# Side-chain edits in a minibinder against a Lentisphaerota HIT domain-containing protein

The target was a HIT domain-containing protein from Lentisphaerota.

Target sequence: MDNCVFCRIIAGGLPSDKVYEDDLVVAFLDIAPLCKGHSLIVPKEHHNSLTTLPPVFSARMMEVAPKLGVALMRAVGGDGFNLLLSNGACAGQVVPHVHLHVIPRRNDDGVRLPAKTTPYDNPEEKADILSKTKARLNA

Starting binder: GEREEFLEQLRRVIEIFNEEVRRYREAGASREDLELLARYVAERYPRQFEELRRHARRKYGLKV

Here is the predicted structure of the unmutated complex.
Amino acid sequence: MDNCVFCRIIAGGLPSDKVYEDDLVVAFLDIAPLCKGHSLIVPKEHHNSLTTLPPVFSARMMEVAPKLGVALMRAVGGDGFNLLLSNGACAGQVVPHVHLHVIPRRNDDGVRLPAKTTPYDNPEEKADILSKTKARLNA
Amino acid sequence: GEREEFLEQLRRVIEIFNEEVRRYREAGASREDLELLARYVAERYPRQFEELRRHARRKYGLKV
């Protein structure tokens, strides 16, 4: 749809610096990279969240991701890479089209993915979360 | 400090956005496309998003 920047890039209507493309996904350099070589892998169908994306697309994205990650890190002289995919505004998703970040990393590159630990209130809370999760995956 | 890092990052985000607006306009992008670009940039820099919105509205007349 024309209301999505990634759909417009996929359709060829907006510029991008493509690094990979096949029948299901396209990958291009992020315009505002966290680290040099930071790229996006984007499925060629518009879905807001991984939860609605047909599995054939997510499988292809993960097939491409390690190959792209290695290629990118070698191109920039890095030693690793992060994969990040945010589903929903509460997780920081702003563009409502599934996209997988591939972020090449170098030692001491100054990038910190902020996180703090949040302990469970008690063992019963942990057990309840575990039980509910298992039940929903088997439903 | 944190204020100086924020302002330095804001300057860089604005520079990136201005350059991409130029590139997009050269490719024939519409006003709506530039508004989508602003959202794309905002995802990388959510802390600077409000300042980017003001810049986009003031300099380019965008509805963001």

All structures and binding effects were computed rather than measured, and may be mistaken.

## Around the target's D30 and amino terminus

Under R23H, D33Q and R44Y together, predicted binding was worse than for the starting design. The original residues had formed salt bridges with the target's D17, R8 and D30, respectively. The candidate could not be placed reliably, and although the loss of these charges was a plausible cause, no single edit could be blamed.

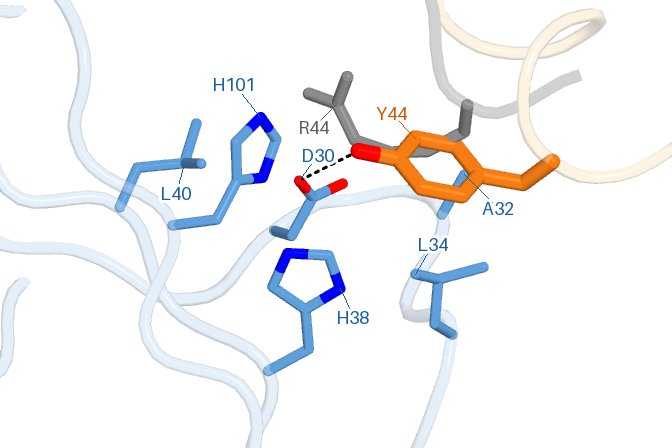
R44Y beside the target's D30, A32 and H101, with the old side chain gray, the new one orange and target residues blue. Each close-up shows one of several predicted models, with close polar atoms joined by dashes; the text counts only contacts that most of the models share.

For L36M, the computed call was better, and the candidate became the running best. This helix 2 leucine had rested against the target's N3 and V5. Methionine kept V5, while the binder's Y40 shifted from the target's F6 toward D30. A more flexible side chain may have fitted better, but the contacts gave no clear explanation.

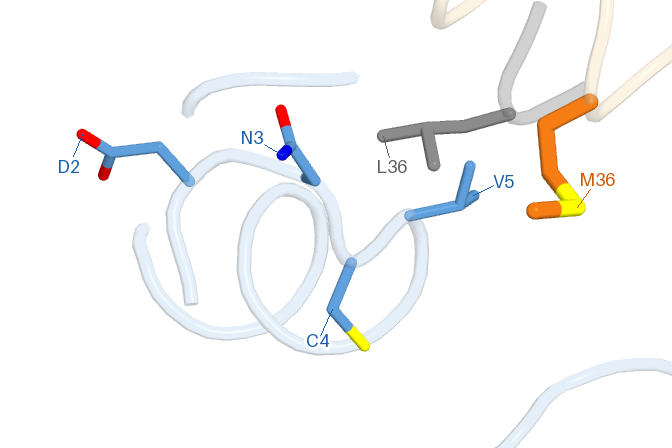
L36M beside the target's N3, C4 and V5.

Modelled binding under R44M was impaired. The helix 2 arginine had paired with the target's D30 and hydrogen-bonded to the backbone of its A32. A methionine side chain could supply neither interaction, and no dependable complex emerged, suggesting that the site needed a polar group.

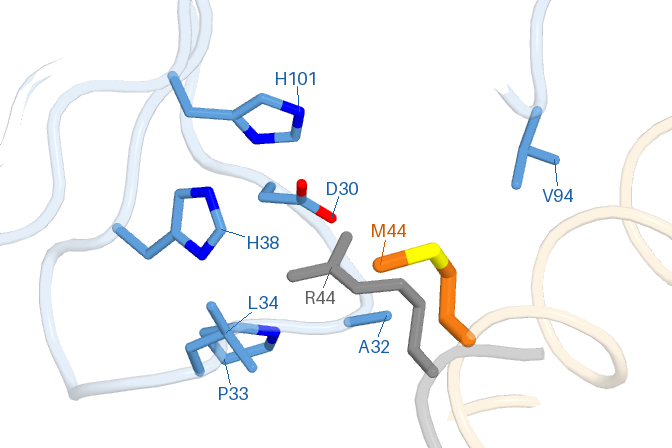
R44M near the target's D30, A32 and L34.

Y40G weakened predicted binding. From helix 2, the tyrosine had hydrogen-bonded to the target's D30 and lain against its I31, V94 and V95. Glycine maintained no contact, probably leaving a hydrophobic surface uncovered, and may also have loosened the helix.

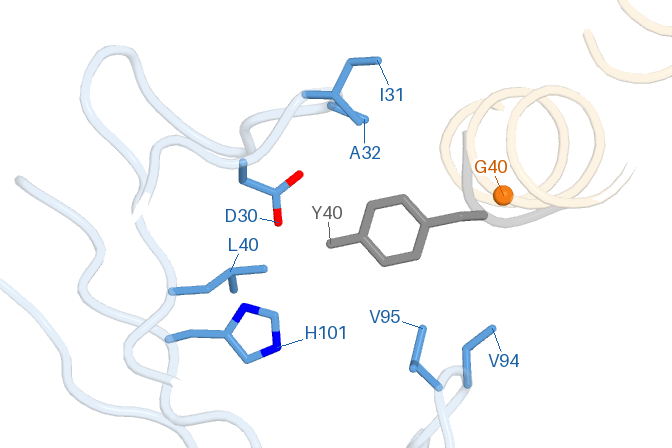
Y40G among the target's D30, I31, V94 and V95.

## The rim of the interface

Carrying G28M, the binder was expected to attach less firmly. This loop glycine had made no persistent contact with the target, yet its replacement left the binding mode uncertain. Contacts did not account for this; the turn between the helices may have required glycine's backbone freedom.

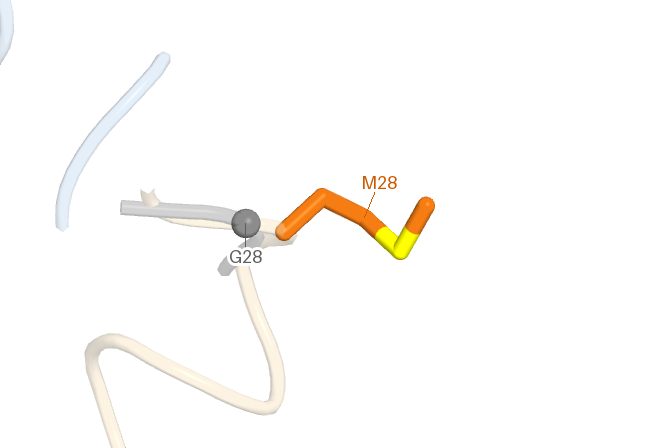
G28M, with no target residue near enough to be drawn.

For the binder carrying A27T, the predicted association was disfavored relative to the running best. The helix 1 alanine had only grazed the target's G13, L14 and P15, and with threonine no reliable arrangement was found. The branched side chain may have crowded that loop or suited the helix poorly.

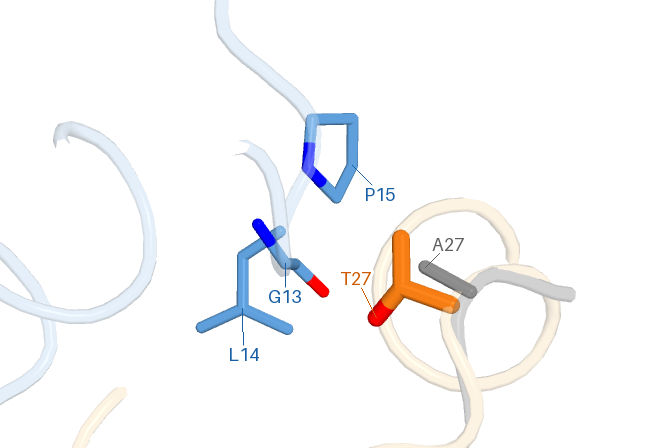
A27T, laid onto the earlier design's pose, beside the target's G13, L14 and P15.

Under R39Y, predicted binding was better, and the edit was carried forward. The helix 2 arginine had found no lasting partner, whereas tyrosine lay against the target's V94, plausibly extending the hydrophobic interface. Nearby, the binder's Y40 gave up its hydrogen bond to the target's D30 and gained contact with V5.

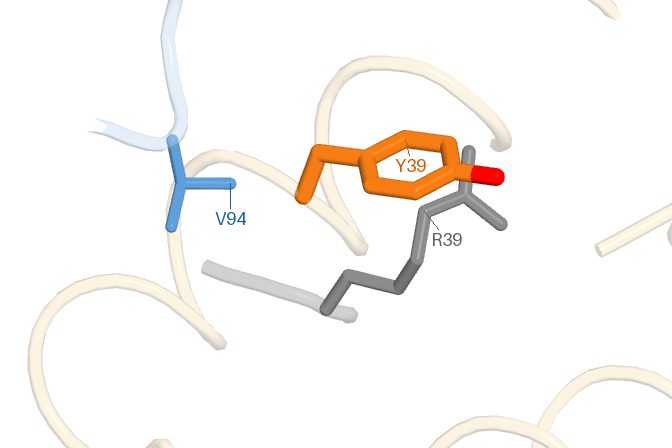
R39Y beside the target's V94.

## The target's stretch from D30 to L34

For R44N, the computed call was better, giving a new running best. Arginine had formed a salt bridge with the target's D30 and touched its A32, H38 and H101. Asparagine hydrogen-bonded to D30 and the A32 backbone and met L34. The binder's E43 also gained a hydrogen bond to the target's H101, and its Y45 bonded to the backbone of the target's A32 and P33. The charge was thus dispensable, and a compact amide apparently let its neighbors settle.

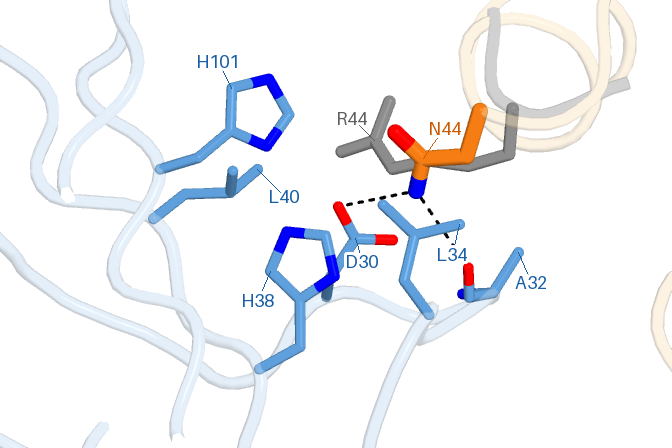
R44N among the target's D30, A32, L34 and H101.

Modelled binding under E20Q was essentially preserved, and the edit was not retained at this point. Both side chains leaned from helix 1 onto the target's I31, a nonpolar contact that seemed indifferent to charge.

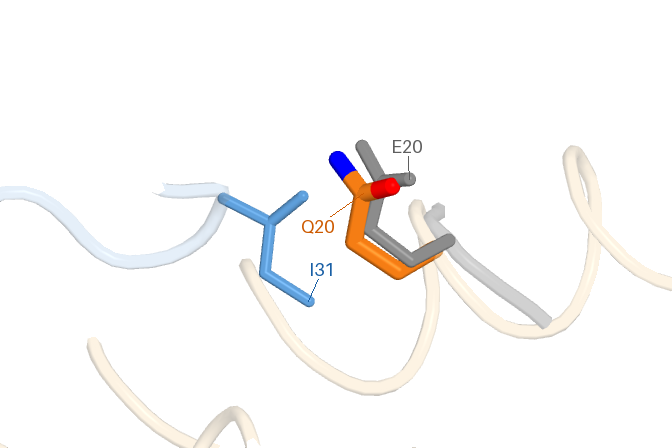
E20Q beside the target's I31.

Together, Y24L, N44S and Y45F greatly weakened predicted binding. In helix 1, leucine kept the target's P15 but lost V5 and L14, and the neighboring binder residue R23 lost its salt bridge to the target's D17. Serine and phenylalanine retained some nonpolar contact but none of their predecessors' hydrogen bonds to the target's D30, A32 and P33. Any of these losses could have contributed.

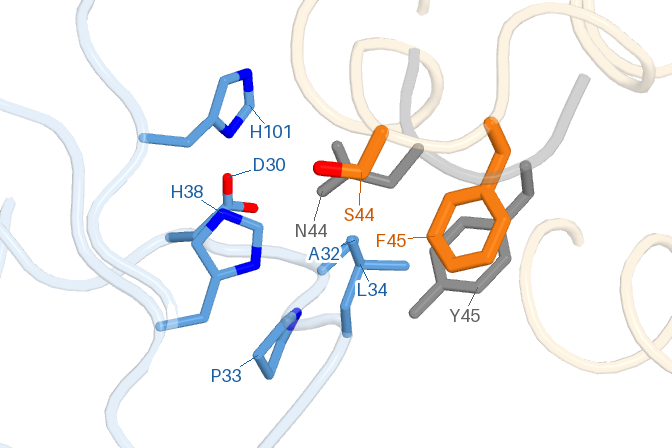
N44S and Y45F near the target's D30, A32, P33 and L34.

## The target's histidines and its R8 flank

Carrying Y24L, D33W and E43H, the binder was expected to attach far less firmly. Leucine lost steady hold of the target, and tryptophan touched the target's G13 and L14 but could not replace the salt bridge to R8. In helix 2, the glutamate had hydrogen-bonded to the target's H99 and H101 and the backbone of its V94 and V95. Histidine exchanged this network for a bond to the target's D30 and nonpolar contacts. The three effects could not be separated.

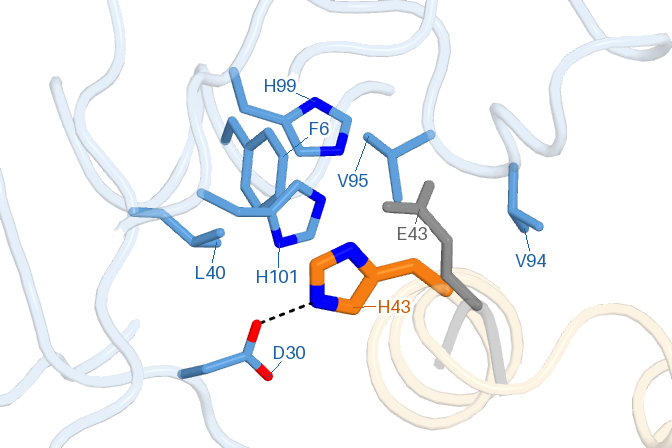
E43H among the target's D30, V94, V95, H99 and H101.

For the binder carrying R31N, the predicted association was about on par with the running best, which stood. Neither residue at this helix 2 position engaged the target consistently. The hydrogen bond from the binder's E43 to the target's H101 disappeared without evident cost.

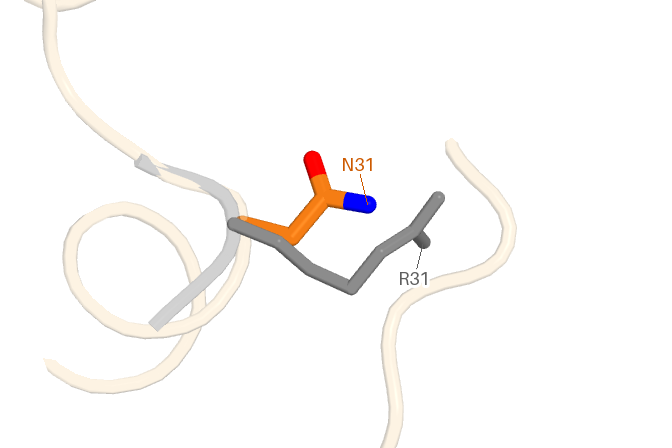
R31N, with no target residue within drawing range.

Under R11E, D33E and P46A, predicted binding was far worse, and no trustworthy complex was obtained. Of the original residues, only D33 in helix 2 had steadily engaged the target, through R8 and L14. Glutamate kept the charge but might have overreached, while the charge reversal in helix 1 or the loss of proline in helix 3 might have disturbed the binder itself.

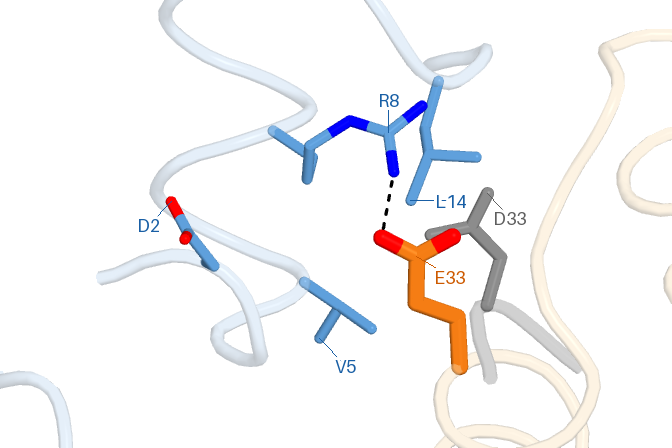
D33E near the target's V5, R8 and L14.

## Around the target's I31

For V41F, the computed call was far worse. The helix 2 valine had sat against the target's I31, and phenylalanine reached A32 as well. However, the binder's I16, Y24 and Y39 lost contact with the target's A32, V5 and V94, respectively, suggesting that the ring wedged a close-fitting surface apart.

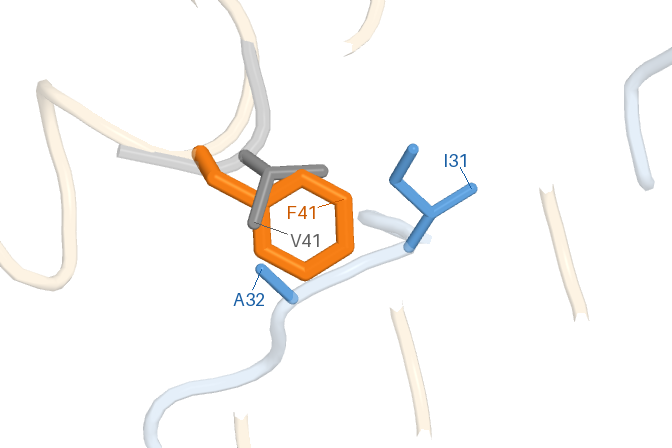
V41F beside the target's I31 and A32.

Modelled binding under V13I was roughly preserved, and the running best stayed. Neither side chain at this helix 1 position had a regular partner on the target, so the extra carbon presumably mattered little.

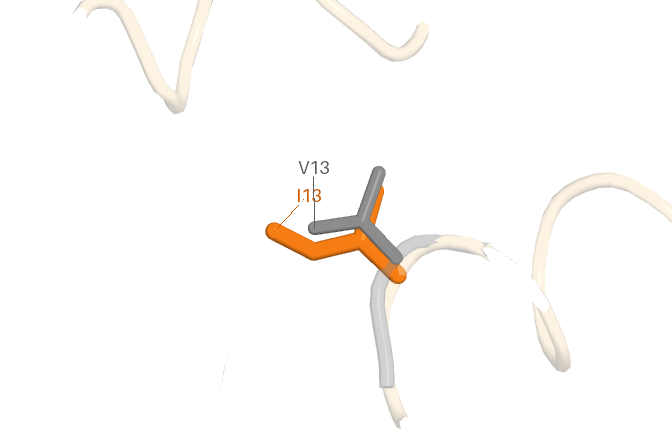
V13I, with no target residue close enough to show.

Together, I16L, E20Q and L37M strengthened predicted binding, and all three were carried forward. In helix 1, leucine only brushed the target's A32, which isoleucine had contacted, and glutamine stayed on I31. In helix 2, methionine settled against the target's I31, which leucine had scarcely reached. The binder's V41 and F49 also gained the target's A32 and V94, respectively. Closer packing was a plausible cause, but only E20Q had been tried alone, with little effect, so credit could not be assigned.

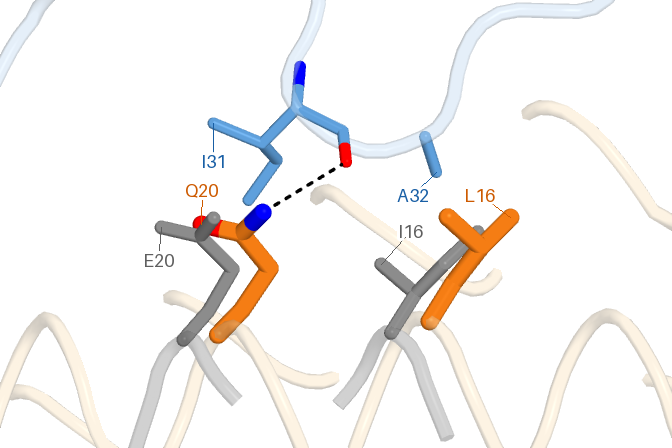
I16L and E20Q beside the target's I31 and A32.

## The target's loops at P15 and P33

Carrying R23F, Y24W and E43K, the binder was expected to attach much less firmly, and its position on the target became uncertain. Phenylalanine could not continue the salt bridge to the target's D17, and tryptophan added bulk where tyrosine had covered L14 and P15. Lysine put a positive charge where glutamate had bonded to the target's histidines and backbone. Each was a possible liability, but none was isolated.

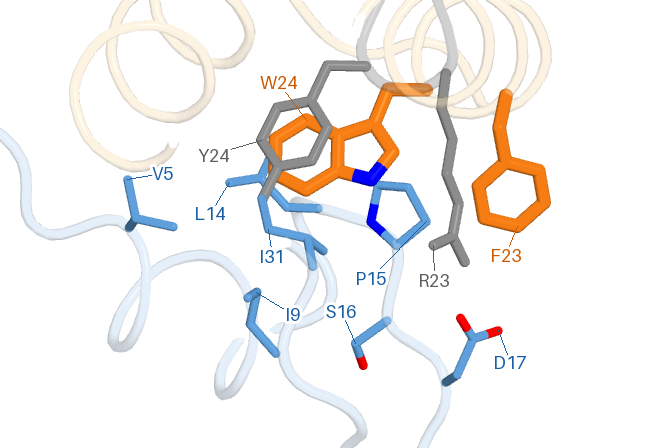
Y24W and R23F near the target's L14, P15 and D17.

For the binder carrying Y45V, the predicted association was strongly disfavored relative to the running best. This loop tyrosine had hydrogen-bonded to the backbone of the target's A32 and P33 and lain against A32 and L34. Valine kept none of this, probably because it lacked both the reach and the hydroxyl.

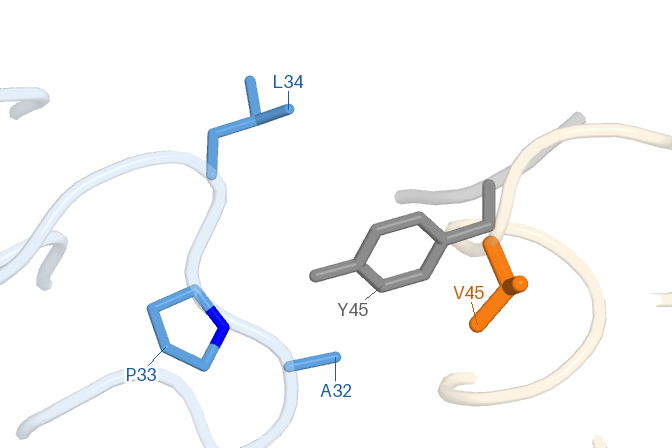
Y45V beside the target's A32, P33 and L34.

## The interface as a whole

The best design combined I16L, E20Q, L36M, L37M, R39Y and R44N. It was predicted to bind far better than the start, with a confidently modelled interface.

Final binder: GEREEFLEQLRRVIELFNEQVRRYREAGASREDLEMMAYYVAENYPRQFEELRRHARRKYGLKV

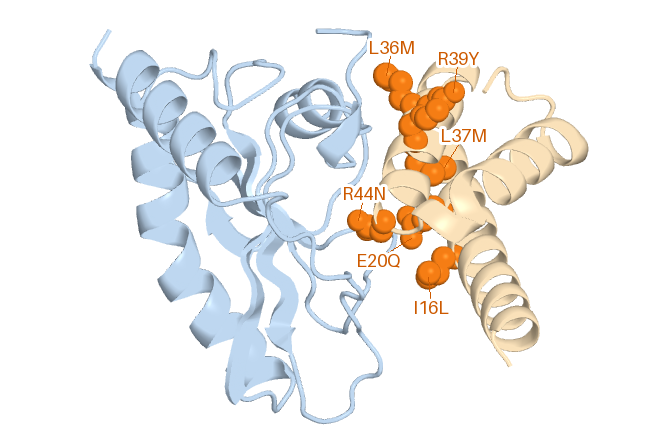
The final complex, with the target pale blue, the binder pale orange and side chains that differ from the start as orange spheres.

The predictions favored a hydrophobic face on helix 2: methionine at binder position 36 against the target's V5, aromatic rings at 39 and 40 over the target's V94 and I31, and a small side chain at 41. Methionine at 37 accompanied an improvement. Beside this face, they favored a compact amide at binder position 44 for the target's D30 and tyrosine at 45 for the target's A32–L34 loop.

With less certainty, because these positions changed only in combination, they favored keeping the binder's E43 for the target's H99, H101 and V94–V95 backbone, its Y24 for the target's L14 and P15, and its R23 and D33 for the target's D17 and R8. Binder positions 13, 20 and 31 tolerated the modest edits tried. The predictions argued against enlarging the binder's A27, G28 or V41, removing the rings at 40 or 45, and placing a nonpolar side chain at 44.